# Reshaping a nanobody against ribosomal protein eS6

The starting design is a 118-residue nanobody modelled against the small ribosomal subunit protein eS6 from the Asgard group. Every structure and binding verdict here is computed, and none has been checked by experiment.

Target sequence: MSQALEFKLNIGDKKGKAYVKIVKEEQANALIGYKIGQTVQGSLIGLEDWTFIITGGSDRSGFPMRKSVDGPGRKKHLLRGGVGYHPPRKGRRARKSVRGNTISEAIYQINLKVEKEGKKPLEELIGETSS

Starting nanobody: QVQLVESGGGLVQAGGSLRLSCVVSGSDFSDDIFGWYRQAPGKQRELVAAINPRDYTFYVDSVKGRFTISKDNAKKTVYLQMNSLKPEDTADYFCNLLNPPAGEPEVWGQGTQVTVSS

Residues are numbered sequentially along each chain, not by an antibody scheme. The binder's CDR2 lies across target E26, N29, A30 and I32, while its CDR1 meets target G33 and Y34, and its CDR3 reaches target Y34, Q38 and L44. Salt bridges join binder R54 to target E105 and binder K64 to target E26. Each design is made from, and compared with, the best so far, called the template.

## CDR2 and CDR3, from target N29 to L44

Binder P53, in CDR2, only grazes target G33. Which way does P53V shift predicted affinity? Neither way, and the template stays. Valine makes no lasting contact, and binder Y56 loses its packing on target I32 and hydrogen bond to E105. The proline apparently contributes little here.

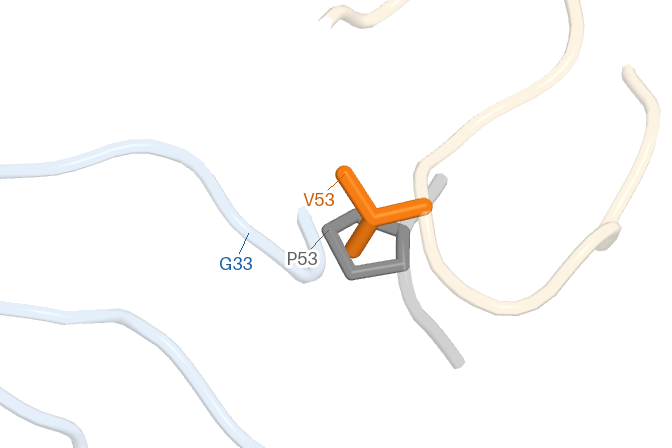
P53V beside target G33, with the old side chain gray, the new one orange and target residues blue. Throughout, dashed lines are the polar contacts of just the one model drawn; some don't hold up in repeat predictions, and the text doesn't count them.

Binder F58, in CDR2, rests on target E26, A30 and L44, and binder N99, in CDR3, on target Y34 and Q38. Should a design with F58L and N99A bind worse than the template? Yes, it is predicted to, and both changes are dropped. No reliable pose emerges. Both side chains shrink, so either could leave a gap.

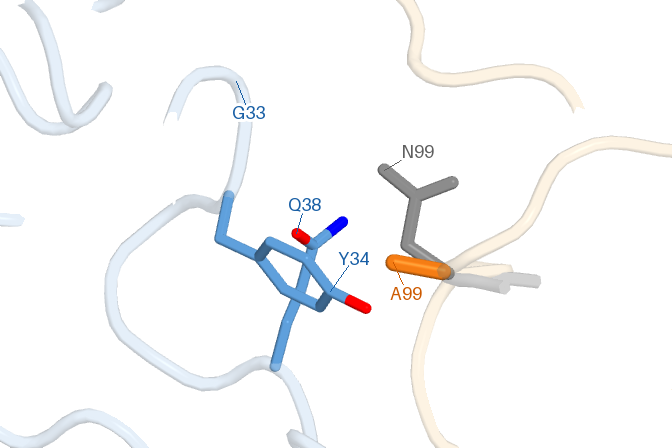
N99A with target G33, Y34 and Q38.

Binder L98, in CDR3, packs against target L44. What effect does L98W have? Predicted affinity falls sharply, and leucine stays. The complex has no convincing arrangement, perhaps because tryptophan's large double ring cannot fit beside target L44.

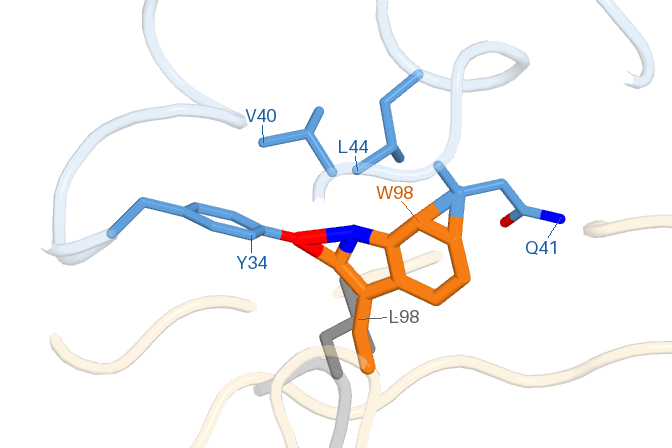
L98W with target Y34, V40, Q41 and L44.

Binder N99 lies against target Y34 and Q38. Does N99H hurt binding? Yes, badly in the prediction, so it is discarded. The binder finds no dependable placement. Histidine is polar too, but its ring may not suit a space that holds a compact amide.

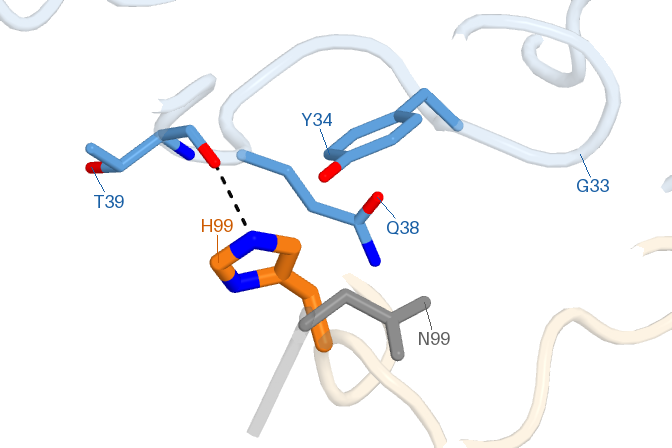
N99H with target G33, Y34, Q38 and T39.

Binder N52, in CDR2, hydrogen-bonds to the backbone of target N29 and I32 and packs on I32, while binder L98 touches target L44. After N52Q and L98M, does binding go down? No, it is predicted to go up, and this design becomes the template.

Q52 packs against target N29, A30 and I32 and bonds to the A30 backbone, while M98 keeps the L44 contact. Binder Y56 gains target L5, and the backbone of binder T57 bonds to target N29. The longer amide may seat CDR2 better, though the flexible methionine could share the credit.

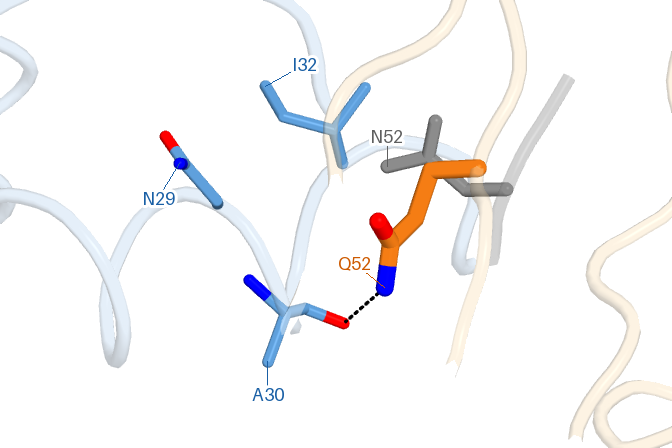
N52Q with target N29, A30 and I32.

## The CDR2 face and its neighbours

Binder Y56 now touches target L5, N29, I32 and E105 and hydrogen-bonds to E105, while binder Y59 only brushes target E26. In which direction do Y56E and Y59G move predicted affinity? Steeply downward, so neither is kept. The pose becomes uncertain. Glutamate would put a negative charge near target E105, and glycine may loosen the backbone.

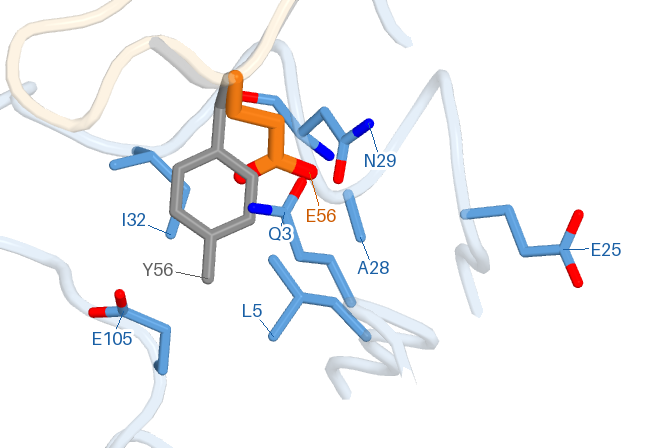
Y56E, laid onto the template's pose, with target Q3, L5, E25, A28, N29, I32 and E105.

Y56H replaces the same tyrosine, which spans target L5, N29, I32 and E105, with another ring. Should this design bind worse? Yes, far worse by prediction, and tyrosine stays. No trustworthy pose is found. Aromatic character alone seems insufficient, and tyrosine's broader ring or its hydroxyl probably matters.

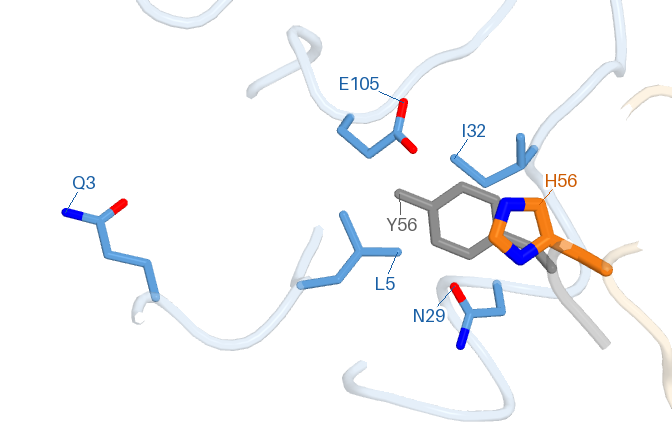
Y56H with target Q3, L5, N29, I32 and E105.

Binder Q52 sits against target N29, A30 and I32, while binder N99 touches target Y34 and bonds through its backbone to Q38. How do Q52H and N99Q affect affinity? It is predicted to drop heavily, and both are set aside. The binder has no settled position. Both side chains grow, and either might crowd its site.

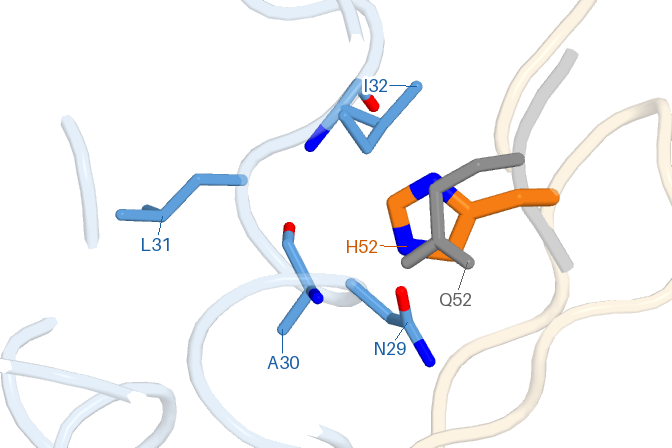
Q52H with target N29, A30, L31 and I32.

## CDR1 and CDR2 around target Y34

Binder I33, in CDR1, packs against target G33 and Y34, and binder Q52 bonds to the target A30 backbone. Do I33M and Q52N hurt? Yes, predicted binding weakens, and the template stands.

M33 touches target A30 and Y34, and N52 resumes its original contacts. Binder L47 and Y59 regain target L44 and E26, but binder Y56 loses target L5 and binder T57 its bond to N29. Those lost contacts arrived with glutamine, which hints that its reach helps, although M33 may also be at fault.

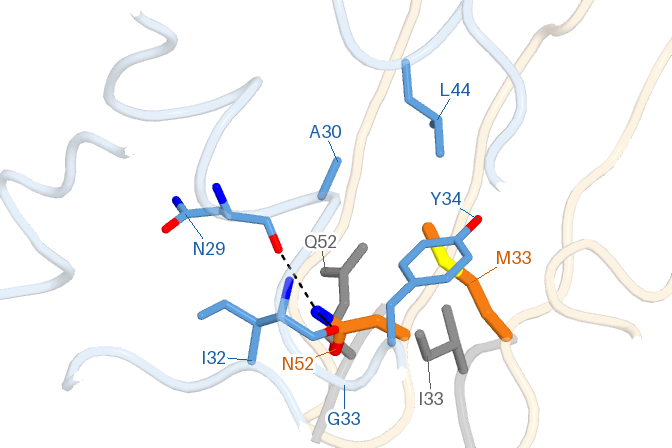
Q52N and I33M with target N29, A30, I32, G33, Y34 and L44.

Binder Q52 bonds to target A30, and binder M98 leans on target L44. With Q52L and M98Y, does binding go down? Yes, a long way in the prediction, so neither is carried forward. No credible pose remains. Leucine cannot make the amide's hydrogen bond, and tyrosine may be too bulky, as tryptophan seems to be.

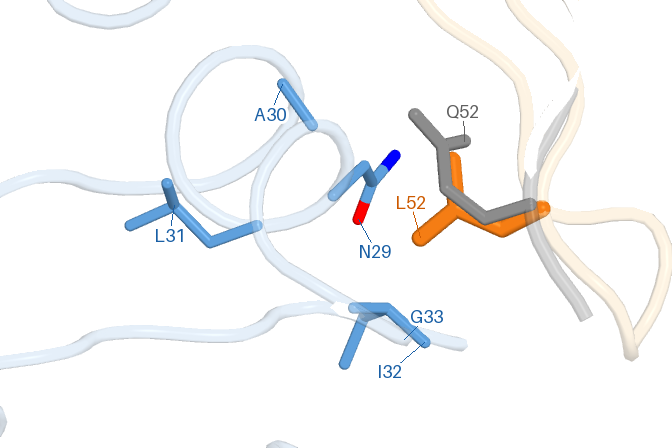
Q52L, laid onto the template's pose, with target N29, A30, L31, I32 and G33.

Binder I33 covers target G33 and Y34, near binder Q52 on target N29, A30 and I32. Where do I33Y and Q52G take predicted affinity? Far downward, and the template is unchanged. The model cannot place the binder with confidence. Glycine removes the amide entirely, while tyrosine may crowd the target loop.

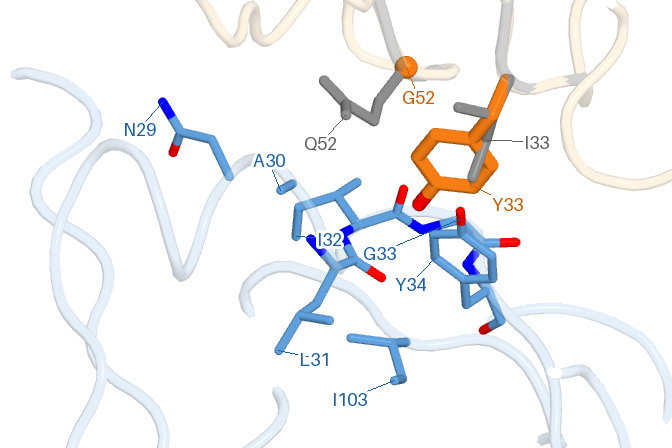
I33Y and Q52G, laid onto the template's pose, with target N29, A30, L31, I32, G33, Y34 and I103.

I33P alters the same contact with target G33 and Y34, and E106D shortens a binder CDR3 residue with no regular partner. Should this design bind worse? No, it is predicted to bind about equally, so the template stays.

The pose shifts, with P33 touching only target Y34 and D106 still unengaged. Binder Q52 trades packing on target I32 for a hydrogen bond to Y34. Binder R54 and M98 gain target I32 and Q41, while binder P53 and Y56 lose target G33 and L5. Gains and losses plausibly cancel.

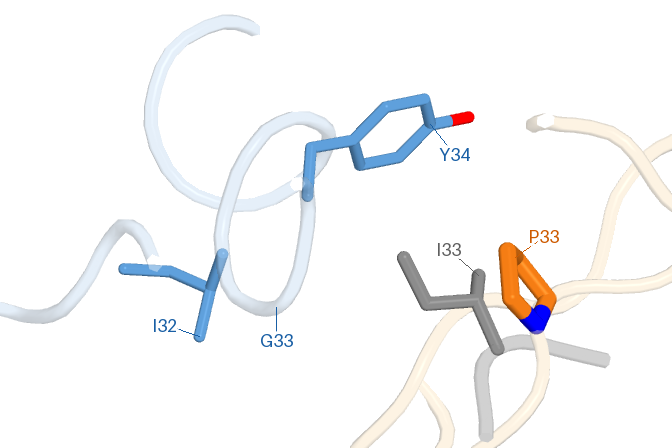
I33P with target I32, G33 and Y34.

In the template, binder P53 rests on target G33, and binder P100, in CDR3, skims target Q38. What is the effect of P53L and P100S? A large predicted loss of affinity, and both prolines stay. No clear pose forms. Valine is tolerated at binder position 53, so leucine's extra length or a looser CDR3 could be responsible.

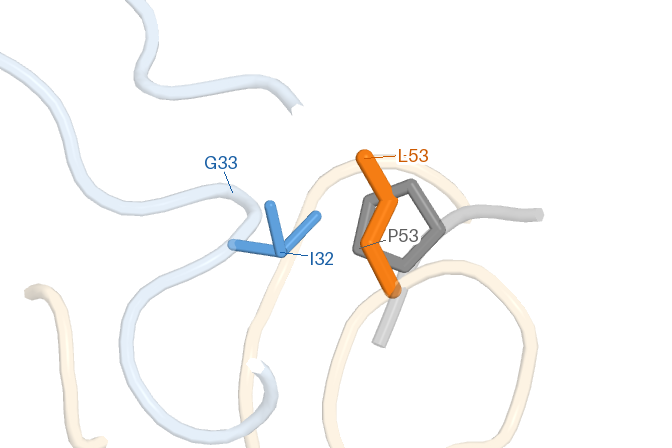
P53L with target I32 and G33.

I33A trims the binder side chain lying on target G33 and Y34 to a methyl group. Does it hurt binding? No, it is predicted to help, and this design becomes the template.

The pose shifts, and A33 touches only target Y34. Binder Q52 now packs on and hydrogen-bonds to that tyrosine, and binder P53 packs on it too. Binder Q52 and Y56 leave target I32, and Y56 also leaves L5. The smaller side chain probably lets CDR2 close around target Y34.

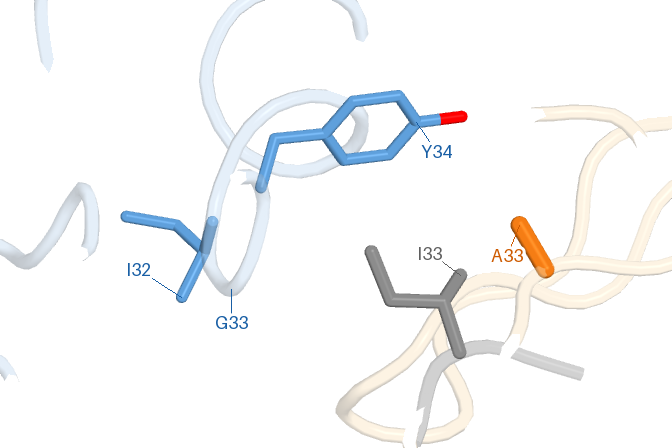
I33A with target I32, G33 and Y34.

## CDR3, CDR1 and the target's strands

In this pose, binder F58 touches target L44, and binder P100 packs on target T39 and bonds to it through the backbone. After F58L and P100R, does binding go down? No, it is expected to rise, and the pair enters the template.

L58 touches target A30 as well as L44. R100 keeps the T39 contacts and adds a salt bridge to target E115. Binder L47 gains target S43, the binder M98 backbone bonds to target T39, and binder E106 pairs with target K116, while binder Y56 loses a bond to the target E26 backbone.

The new charge pairs are a plausible cause, though neither change is tested alone. F58L's presence here suggests that its earlier setback came from N99A or from the different template.

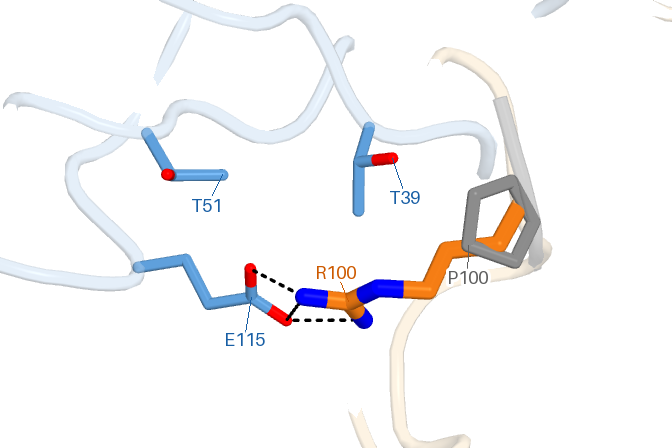
P100R with target T39, T51 and E115.

Binder M98 packs on target Q41 and L44, with its backbone bonded to T39. Which way does M98H move predicted affinity? Neither way, and methionine stays. Histidine preserves all those contacts, though binder A33 loses target Y34 and binder L58 loses target A30. A modest ring apparently fits in this pose.

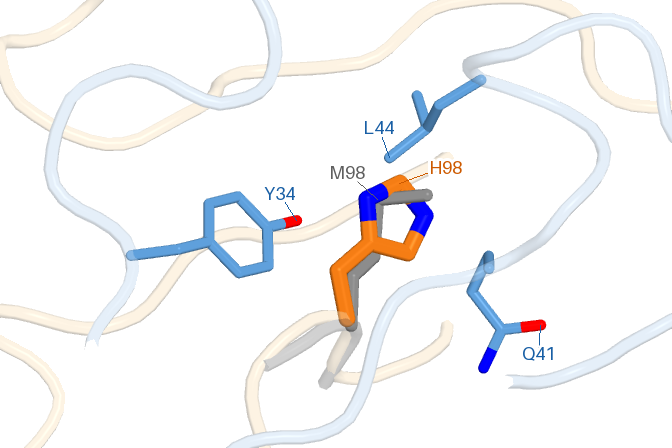
M98H with target Y34, Q41 and L44.

Binder A33 nestles against target Y34. Should the A33D design bind worse? Yes, much worse by prediction, and alanine remains. No reliable pose is found. Aspartate is fairly small, but burying its charge beside an aromatic ring is probably costly.

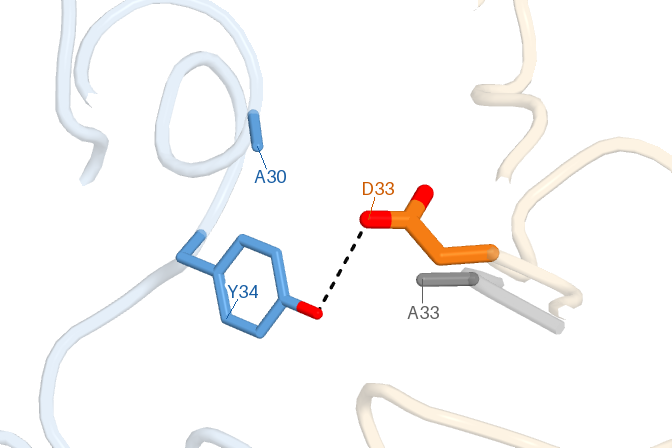
A33D with target A30 and Y34.

Binder R100 holds target T39 and E115, and binder G103, also in CDR3, just reaches target E115. How do R100T and G103S affect affinity? It decreases in the prediction, and neither is kept.

T100 retains the backbone bonds to target T39 but loses the packing and the salt bridge. S103 has no steady contact, and binder M98 loses its bond to target T39. This fits a role for arginine's length and charge, though losing glycine may also matter.

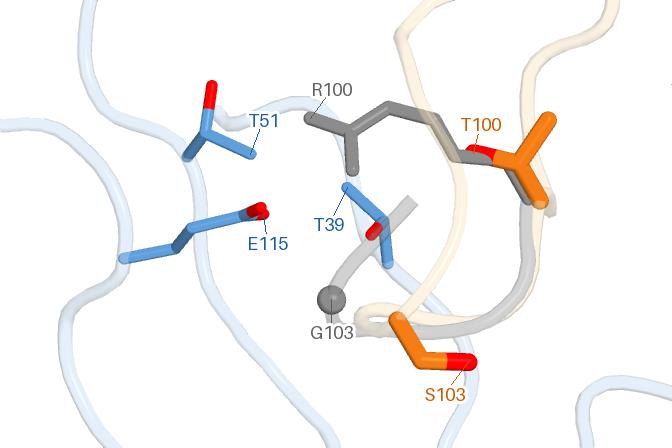
R100T and G103S with target T39, T51 and E115.

## The whole interface

The best design carries I33A, N52Q, F58L, L98M and P100R. It has a confidently modelled interface and is predicted to bind far better than the starting nanobody.

Final sequence: QVQLVESGGGLVQAGGSLRLSCVVSGSDFSDDAFGWYRQAPGKQRELVAAIQPRDYTLYVDSVKGRFTISKDNAKKTVYLQMNSLKPEDTADYFCNLMNRPAGEPEVWGQGTQVTVSS

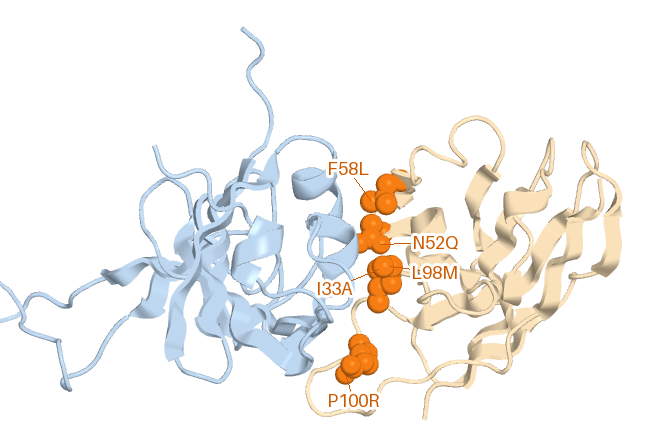
The final complex, with the target pale blue, the binder pale orange and side chains that differ from the start as orange spheres.

The predictions favor a binder that closes around target Y34. That calls for a small, uncharged residue at binder position 33, ideally alanine, and glutamine at 52 to hydrogen-bond with Y34 and the A30 backbone. They also favor keeping binder Y56 against the target's N29 and A30, and binder N99 against its Y34 and Q38.

Target L44 is best matched by medium-sized side chains, with leucine at binder position 58 and methionine, or about equally histidine, at 98. The preferred CDR3 bonds backbone to backbone with target G37 and T39. Complementary charges complete the site, with binder R54, K64, R100 and E106 meeting target E105, E26, E115 and K116, respectively.

The predictions argue against aspartate at binder position 33, tryptophan at 98, and histidine at 56 or 99. With less certainty, because those changes come in pairs, they also discourage bulk at 33, acid at 56 and losing the amide at 52.